Antibody variants against archaeal Cas2

The target was the CRISPR-associated endoribonuclease Cas2 from Archaea: MYIILVYDVDEKRVSKVNKFLKRYLLWRQNSVFEGEITDKLLENMISGVNKILKDQDSLIIYKFKVKSYIENIILGNDKGNTDNVI

The starting antibody Fv, numbered sequentially along each chain, was: VH: EVQLVESGGGLVQPGGSLRLSCAASGFTFSFYIMNWVRQAPGKGLEWVGEIKDILNSYTTHYAESVKGRFTISRDDSKNSLYLQMNSLKTEDTAVYYCARGPRGNITVYGGEGGLDPWGQGTTVTVSS VL: DIVMTQTPLSLSVTPGQPASISCKSSQSLLDSNGFTLLNWVLQKPGQSPQRLIYEVSNRASGVPDRFSGSGSGTDFTLKISRVEAEDVGVYYCMQYLSYPTFGQGTKLEIK

A model of the two together, with the target as the first chain:
């Protein structure tokens, strides 16, 4: 399956959440991640990130059966490409 | 170690009232939408209603058969779900299960639709 | 309401033989994101219901691989390749595209 993940967390936890999610997904910009994931890896990711989140935090996952359900339209700088290039 | 335990079932006369409880453990209760499902003797499963989490304003929804008579509530500080049943009818005789729905703290859109786990059930008998 | 219709309502099977249960929904269970929200639930004798299969074909944790789900749109099938004594109980299809609704149940017995 393909997912888009968006979060809104306290400034003091942003870096930790970002570093954790990079193990599973591709960073796009700010608090936005996406990528292919299996059900098992998704469960593992949710379990792990949930140990970092607090009650006031928000994390939203949009699941799609296949990536073709998504059309990307990028206006301006594609920030994720520069961070994901080694 | 995720557990749901119902209690408060018993014998009650038609027109009476009864309050069921569901105690949750082994997970962060406040993150989850919770459901009641019932099963009349020798019959199938019937959804009764849901109560959403705090991020969805604890909104409730009910099956038409119980609307206006049953009220679902929760106390997240006690990890507890409740079903207040008023104006009980003989047709309400059933085993009542609580069941965990989707989480609301991490909102997942698409593909979310299941009840897991289920409690052991508590029996309500509405009889003269 | 989405109506779920199961056939057969009762099934008696010799151990080691296959079993098949059909479920039909009154409308498509496909969501806007490409998922089909059809589940199978098993209630063993004297036990509470437990999740067996989710999203048509995904086995829940601990469910043996002799259980398989298939189907699309409005027509779904649960298959047991070799029925064992522990498989006795009532099988329900359930949709969660809107609020949950259940099929009538299929009682599986061993001959």
């Amino acid at each position: 399956m393909y997912i888009i993940l968006v979060y809104d967390v306290d400034e003091k936890r942003v870096s930790k959440v970002n570093k954790f999610l990079k193990r599973y997904l591709l960073w796009r910009q700010n608090s936005v991640f996406e990528g292919e994931i299996t059900d098992k890896l998704l469960e593992n990711m949710i379990s792990g990130v949930n140990k970092i989140l607090k009650d006031q935090d928000s994390l939203i996952i949009y699941k799609f059966k296949v990536k073709s359900y998504i059309e990307n339209i990028i206006l301006g700088n594609d920030k994720g490409n520069t961070d994901n290039v080694i | 170690e995720v557990q749901l335990v119902e209690s408060g079932g018993g014998l009650v006369q038609p027109g009476g009232s009864l309050r069921l409880s569901c105690a949750a453990s082994g997970f962060t209760f406040s993150f989850y939408i919770m459901n009641w499902v019932r099963q009349a003797p020798g019959k199938g499963l019937e959804w009764v209603g849901e109560i959403k989490d705090i991020l969805n304003s604890y909104t409730t929804h009910y099956a038409e058969s119980v609307k206006g008579r049953f009220t679902i509530s929760r106390d997240d500080s006690k990890n507890s779900l409740y079903l207040q049943m008023n104006s009980l009818k003989t047709e309400d005789t059933a085993v009542y299960y609580c069941a965990r729905g989707p989480r609301g703290n991490i909102t997942v859109y698409g593909g979310e639709g299941g009840l897991d786990p289920w409690g052991q059930g508590t029996t309500v008998t509405v009889s003269s | 309401d989405i109506v779920m219709t199961q056939t057969p309502l009762s099934l008696s099977v010799t151990p080691g033989q296959p079993a098949s249960i059909s479920c039909k929904s009154s409308q498509s269970l496909l969501d806007s994101n490409g998922f089909t929200l059809l589940n199978w639930v098993l209630q063993k004798p004297g036990q509470s219901p437990q999740r067996l299969i989710y999203e048509v074909s995904n086995r829940a944790s601990g469910v043996p691989d002799r259980f398989s789900g298939s189907g699309s749109g409005t027509d779904f099938t649960l298959k047991i390749s070799r029925v064992e004594a522990e498989d006795v109980g009532v099988y329900y299809c359930m949709q969660y595209l809107s609020y949950p609704t259940f099929g009538q149940g299929t009682k599986l017995e061993i001959k």

All structures and binding effects described here were predicted by computation, and none was measured.

Upon the swap light F35T, the complex was predicted to form far less readily. In CDR-L1, the phenylalanine had rested against target M1, K63, F64 and K65, and with threonine no reliable binding arrangement emerged. A small polar side chain probably could not cover the surface that the ring had, so the start remained the working design.

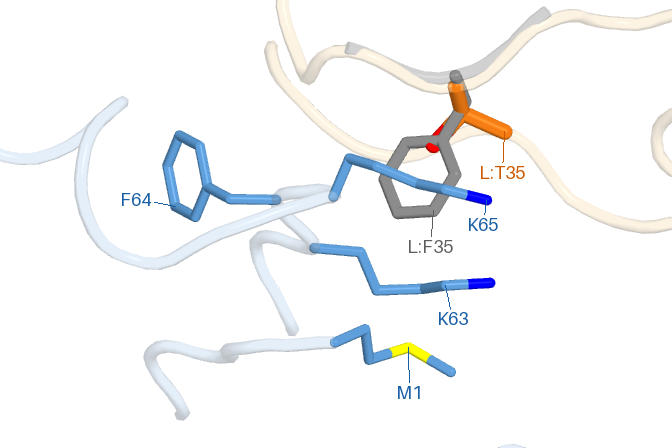
Light F35T is overlaid on the earlier pose, with the old side chain gray, the new one orange, and target M1, K63, F64 and K65 blue. Throughout, dashed lines are the polar contacts of just the one model drawn; some don't hold up in repeat predictions, and the text doesn't count them.

For heavy I106V/G110Q, the computed verdict was a large loss. Both sites lay in CDR-H3, where I106 had packed against target L53, L59 and I61, and G110 had grazed target K63. The variant could not be placed with confidence. Valine may have thinned a hydrophobic contact, or glutamine may have crowded the loop, but the effects were not separable.

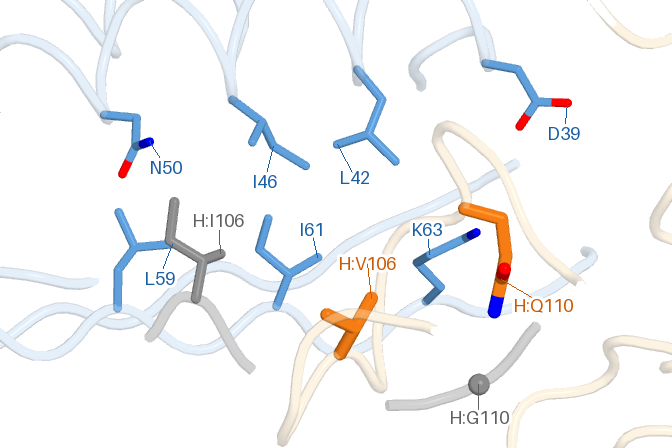
Heavy I106V/G110Q is overlaid on the earlier pose near target I46, N50, L59, I61 and K63.

Adding heavy R103G/G110N was expected to make binding much weaker. Heavy R103 had only brushed target I46 and N50, and heavy G110 made little contact, yet the model no longer settled on a pose. Lost contacts hardly explained this. Removing one glycine and introducing another may have changed the shape that CDR-H3 preferred.

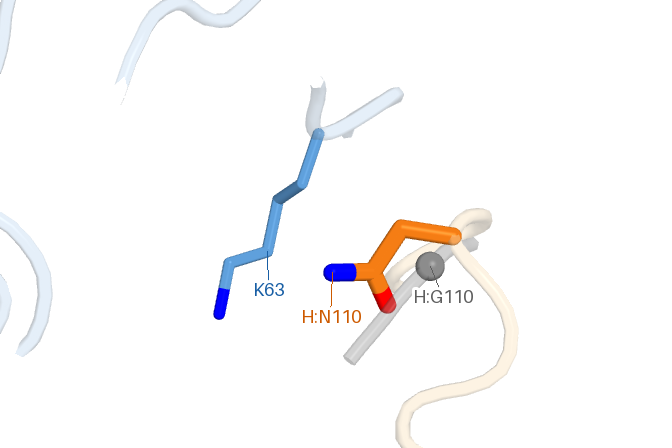
Heavy G110N is shown beside target K63.

Variant heavy Y109F behaved in the model as about equivalent to the working design and was not kept. Either ring lay against target I60 and Y62, and the backbone hydrogen bonds to target I61 and K63 persisted. Light N33 also picked up packing against target K63. The tyrosine hydroxyl therefore seemed dispensable.

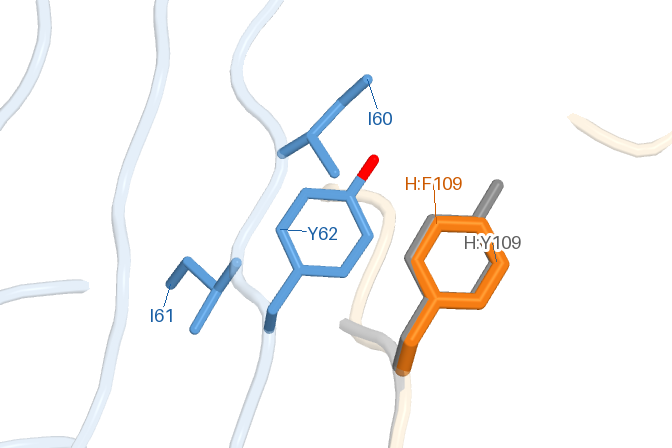
Heavy Y109F is shown with target I60, I61 and Y62.

Versus the working design, heavy N105G/V108I was predicted to bind far worse. Heavy N105 had skimmed target N50, L53, D57, S58 and L59, while heavy V108 had leaned on target I61 and K63. No dependable pose remained. Glycine might have loosened the loop, although this pair alone could not assign the loss to either swap.

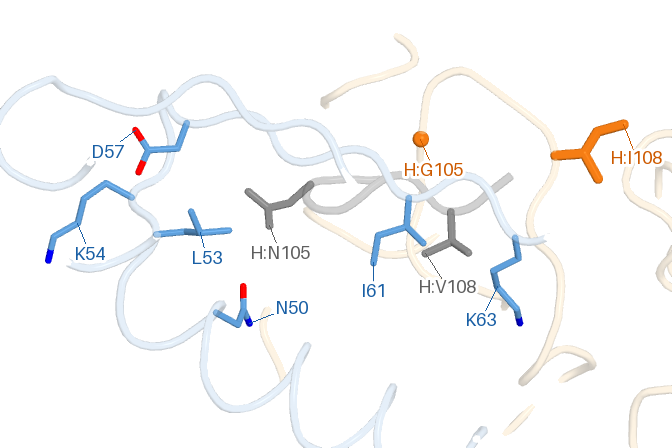
Heavy N105G/V108I is overlaid on the earlier pose near target N50, L53, D57, I61 and K63.

The predicted affinity of heavy T28R/E112L was compromised. T28 in CDR-H1 had no lasting contact, whereas E112 in CDR-H3 had formed a salt bridge with target K63. The variant's placement was uncertain. Leucine cannot pair with a lysine's charge, which offered a likely explanation, though the new arginine may have contributed.

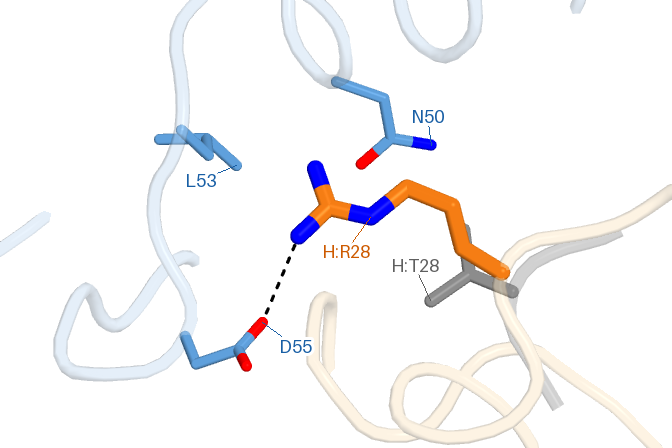
Heavy T28R is shown with target N50, L53 and D55.

With light E55W, the modelled complex formed far less readily. This CDR-L2 glutamate had made a salt bridge with target K65, and the tryptophan variant found no convincing fit. Both the missing charge and the bulk of the indole could have mattered.

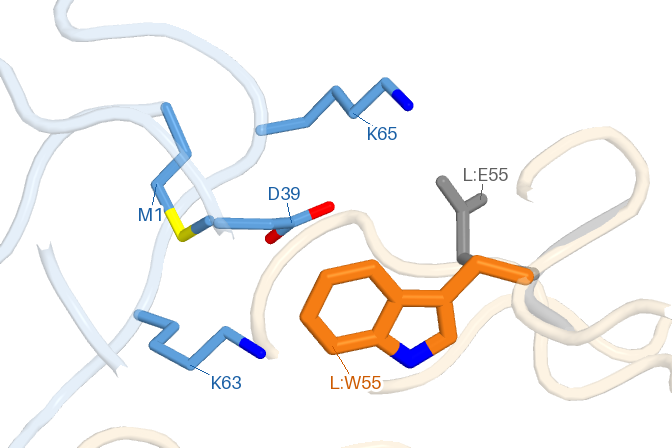
Light E55W is overlaid on the earlier pose near target M1, D39, K63 and K65.

Light E55R came out as a large predicted loss. It put a positive charge where the partner of target K65 had been, and again the binding arrangement was unresolved. Taken together, the two swaps suggested that this site needed an acid of modest size.

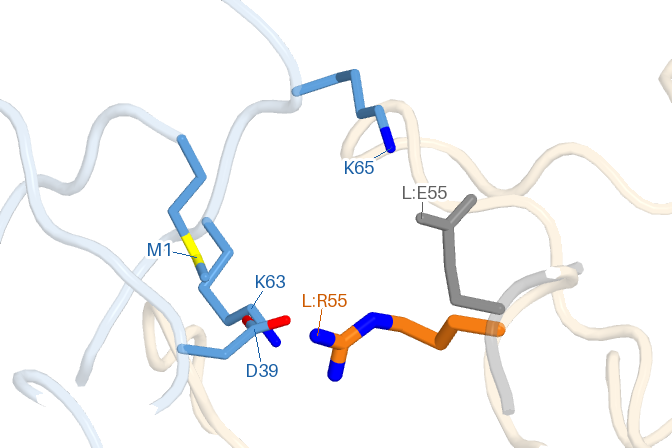
Light E55R is overlaid on the earlier pose near target M1, D39, K63 and K65.

Introducing light G34W was expected to weaken binding greatly. The glycine had only grazed target K65 and Y69, but it sat between light F35 and light N33, which hydrogen bonded to the backbone of target K63 and K65. Tryptophan yielded no trustworthy pose, perhaps because this stretch of CDR-L1 lacked the room or backbone freedom to accept it.

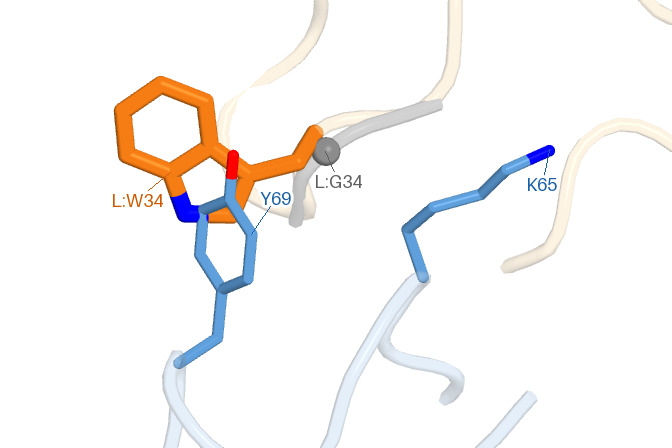
Light G34W is overlaid on the earlier pose beside target K65 and Y69.

Variant heavy Y109W/light G34M behaved as a severely compromised binder in the prediction. The tyrosine had fitted against target I60 and Y62, and the glycine had lain close to target K65 and Y69. Both swaps added bulk, and either could have disturbed the fit, but the model was too uncertain to show new contacts.

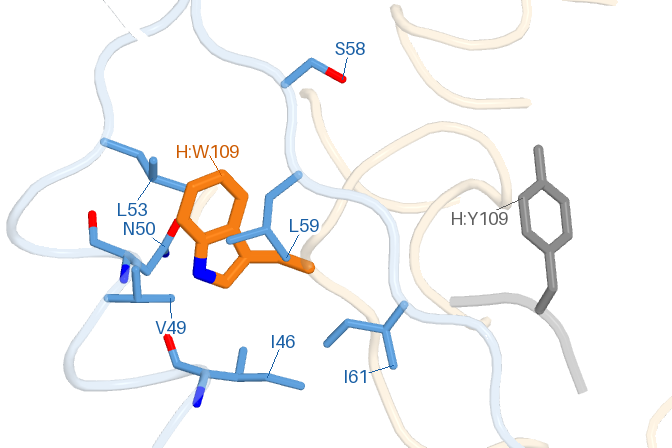
Heavy Y109W is overlaid on the earlier pose with target I46, N50, L53, L59 and I61.

Compared with the working design, heavy R103Y/Y109P was computed to bind far worse. Heavy R103 had been marginal, but heavy Y109 had both packed on a target strand and paired with its backbone at I61 and K63. No clear pose survived. Proline lacks the aromatic ring and the amide hydrogen needed for those roles, making it the likelier cause, though it was not tested alone.

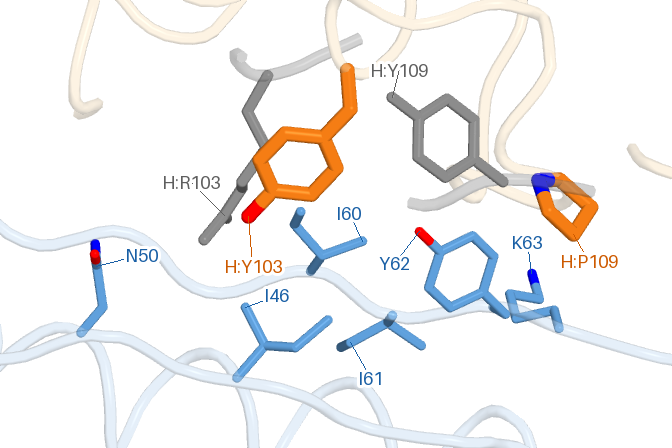
Heavy R103Y/Y109P is overlaid on the earlier pose near target I46, N50 and I60 through K63.

Predicted affinity for heavy F31L/Y109N was greatly compromised. F31 in CDR-H1 had rested on target N50, and Y109 on target I60 and Y62. With both rings gone, the antibody could not be positioned reliably. The smaller side chains probably offered too little packing surface, but the share of each was unknown.

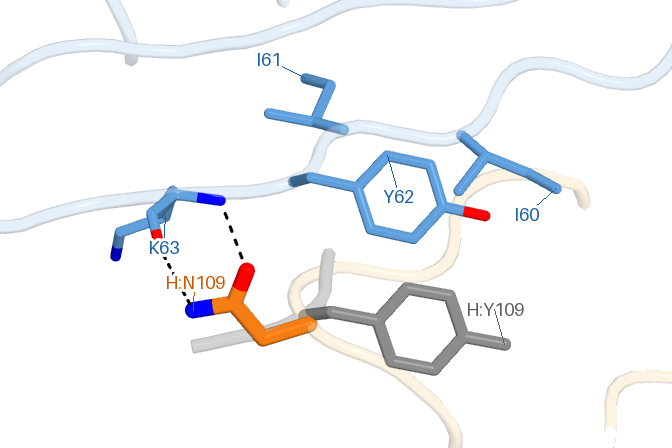
Heavy Y109N is shown with target I60, I61, Y62 and K63.

Upon heavy I54K, the complex was predicted to form far more readily, and this variant became the working design. Neither isoleucine nor lysine at this CDR-H2 position held a steady contact with the target. Elsewhere, the framework residue light Y54 gained packing against target D39. The contacts did not explain so large a gain, which may have been indirect.

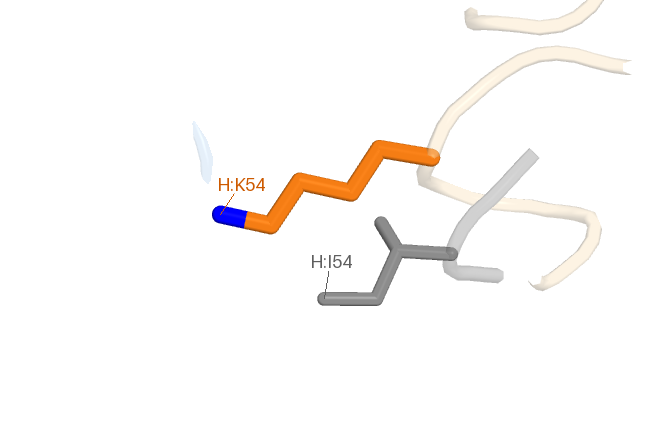
Heavy I54K is shown with no target residue close enough to draw.

For heavy R103Y/V108I, the computed verdict was a large gain, and both swaps joined heavy I54K in the working design. The arginine had by now been packing on target I46. Tyrosine kept that contact, and also packed against and hydrogen bonded to target E43 on the same helix. Its ring and hydroxyl seemed well suited to a surface that was partly hydrophobic and partly polar. Isoleucine retained valine's contacts with target I61 and K63, perhaps filling the space more fully.

Neither swap could be credited alone. Each had appeared earlier in a far worse pair, which cast suspicion on their former partners, heavy Y109P and N105G, although the background had since acquired heavy I54K.

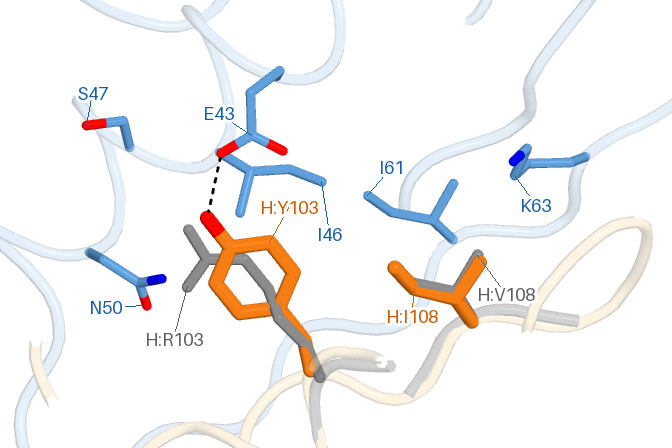
Heavy R103Y/V108I is shown with target E43, I46, S47, N50, I61 and K63.

Adding heavy G111E was expected to make binding weaker, and it was not kept. The CDR-H3 glycine had brushed target K63, whereas glutamate found no stable partner and the pose shifted. Heavy F31 gained packing on target S47, heavy L55 reached target L53, and heavy N105 traded its hydrogen bond with target N50 for one to the backbone of target D55. Heavy Y103 lost both its packing and its hydrogen bond with target E43. The new contacts apparently did not repay those losses.

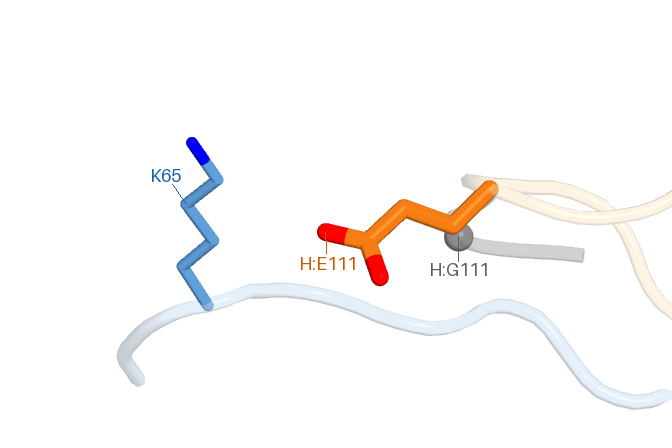
Heavy G111E is shown with target K65.

Variant heavy F31Y behaved in the model about like the working design, which stayed unchanged. The ring still lay on target N50, and the hydroxyl added a hydrogen bond to that residue's backbone. The bond may only have offset the cost of taking the hydroxyl out of water.

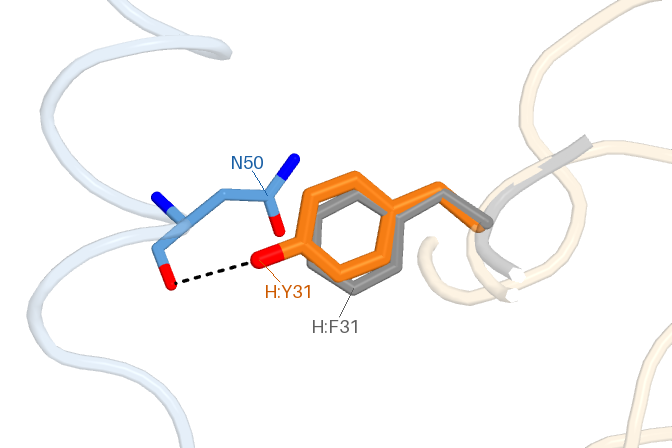
Heavy F31Y is shown beside target N50.

Against the working design, heavy G110K/light N58H was predicted to bind far worse. Heavy G110 had made only glancing contact with target K63, as had light N58, in CDR-L2, with target D39. The variant had no well-defined pose. Every replacement of heavy G110, neutral or charged, had accompanied a large loss, suggesting a need for glycine's small size or flexibility, though each came with a second swap.

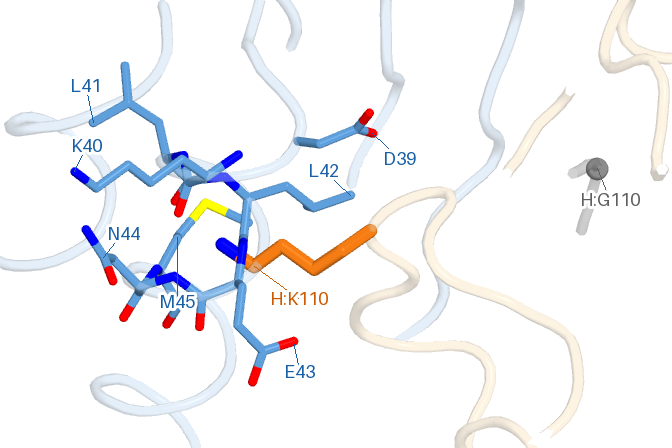
Heavy G110K is overlaid on the earlier pose with target D39 through M45.

The best design overall carried heavy I54K/R103Y/V108I with an unchanged light chain. It had a confidently modelled interface and was predicted to bind far better than the start. Its sequence was: VH: EVQLVESGGGLVQPGGSLRLSCAASGFTFSFYIMNWVRQAPGKGLEWVGEIKDKLNSYTTHYAESVKGRFTISRDDSKNSLYLQMNSLKTEDTAVYYCARGPYGNITIYGGEGGLDPWGQGTTVTVSS VL: DIVMTQTPLSLSVTPGQPASISCKSSQSLLDSNGFTLLNWVLQKPGQSPQRLIYEVSNRASGVPDRFSGSGSGTDFTLKISRVEAEDVGVYYCMQYLSYPTFGQGTKLEIK

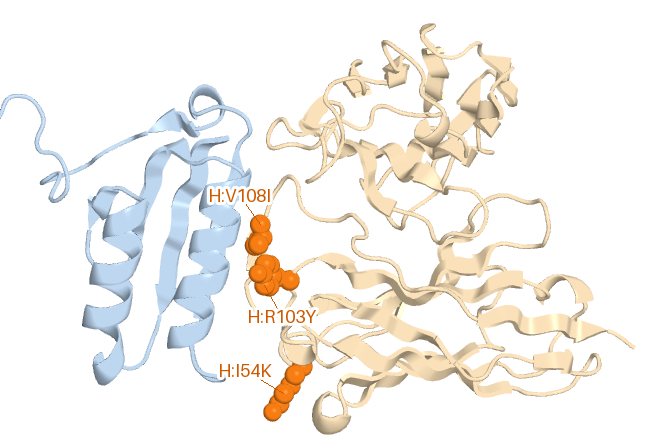
The final complex is shown with the target pale blue, the binder pale orange, and the side chains of heavy I54K/R103Y/V108I as orange spheres.

Overall, the predictions favored a CDR-H3 that ran along the target strand from L59 to K63, with heavy T107 and Y109 supplying backbone hydrogen bonds. Hydrophobic side chains at heavy 106 and 108 packed alongside, and either tyrosine or phenylalanine served at heavy 109. Against the target helix, the favored set was tyrosine at heavy 103 for E43 and I46, with asparagine at heavy 105 and an aromatic ring at heavy 31 for N50. Target K63 and K65 were best met by the acids heavy E112 and light E55. Light N33 bonded to the target backbone, light F35 provided a broad aromatic contact, and light Y54 packed on and hydrogen bonded to target D39. Lysine was preferred to isoleucine at heavy 54, for reasons the contacts left open.

The predictions argued against losing the ring at light 35, putting a bulky or positive residue at light 55, and enlarging the glycines at light 34 or heavy 111. On the weaker evidence of paired swaps, they also disfavored replacing heavy G110, removing the charge at heavy 112, placing glycine at heavy 105, and using proline, asparagine or tryptophan at heavy 109.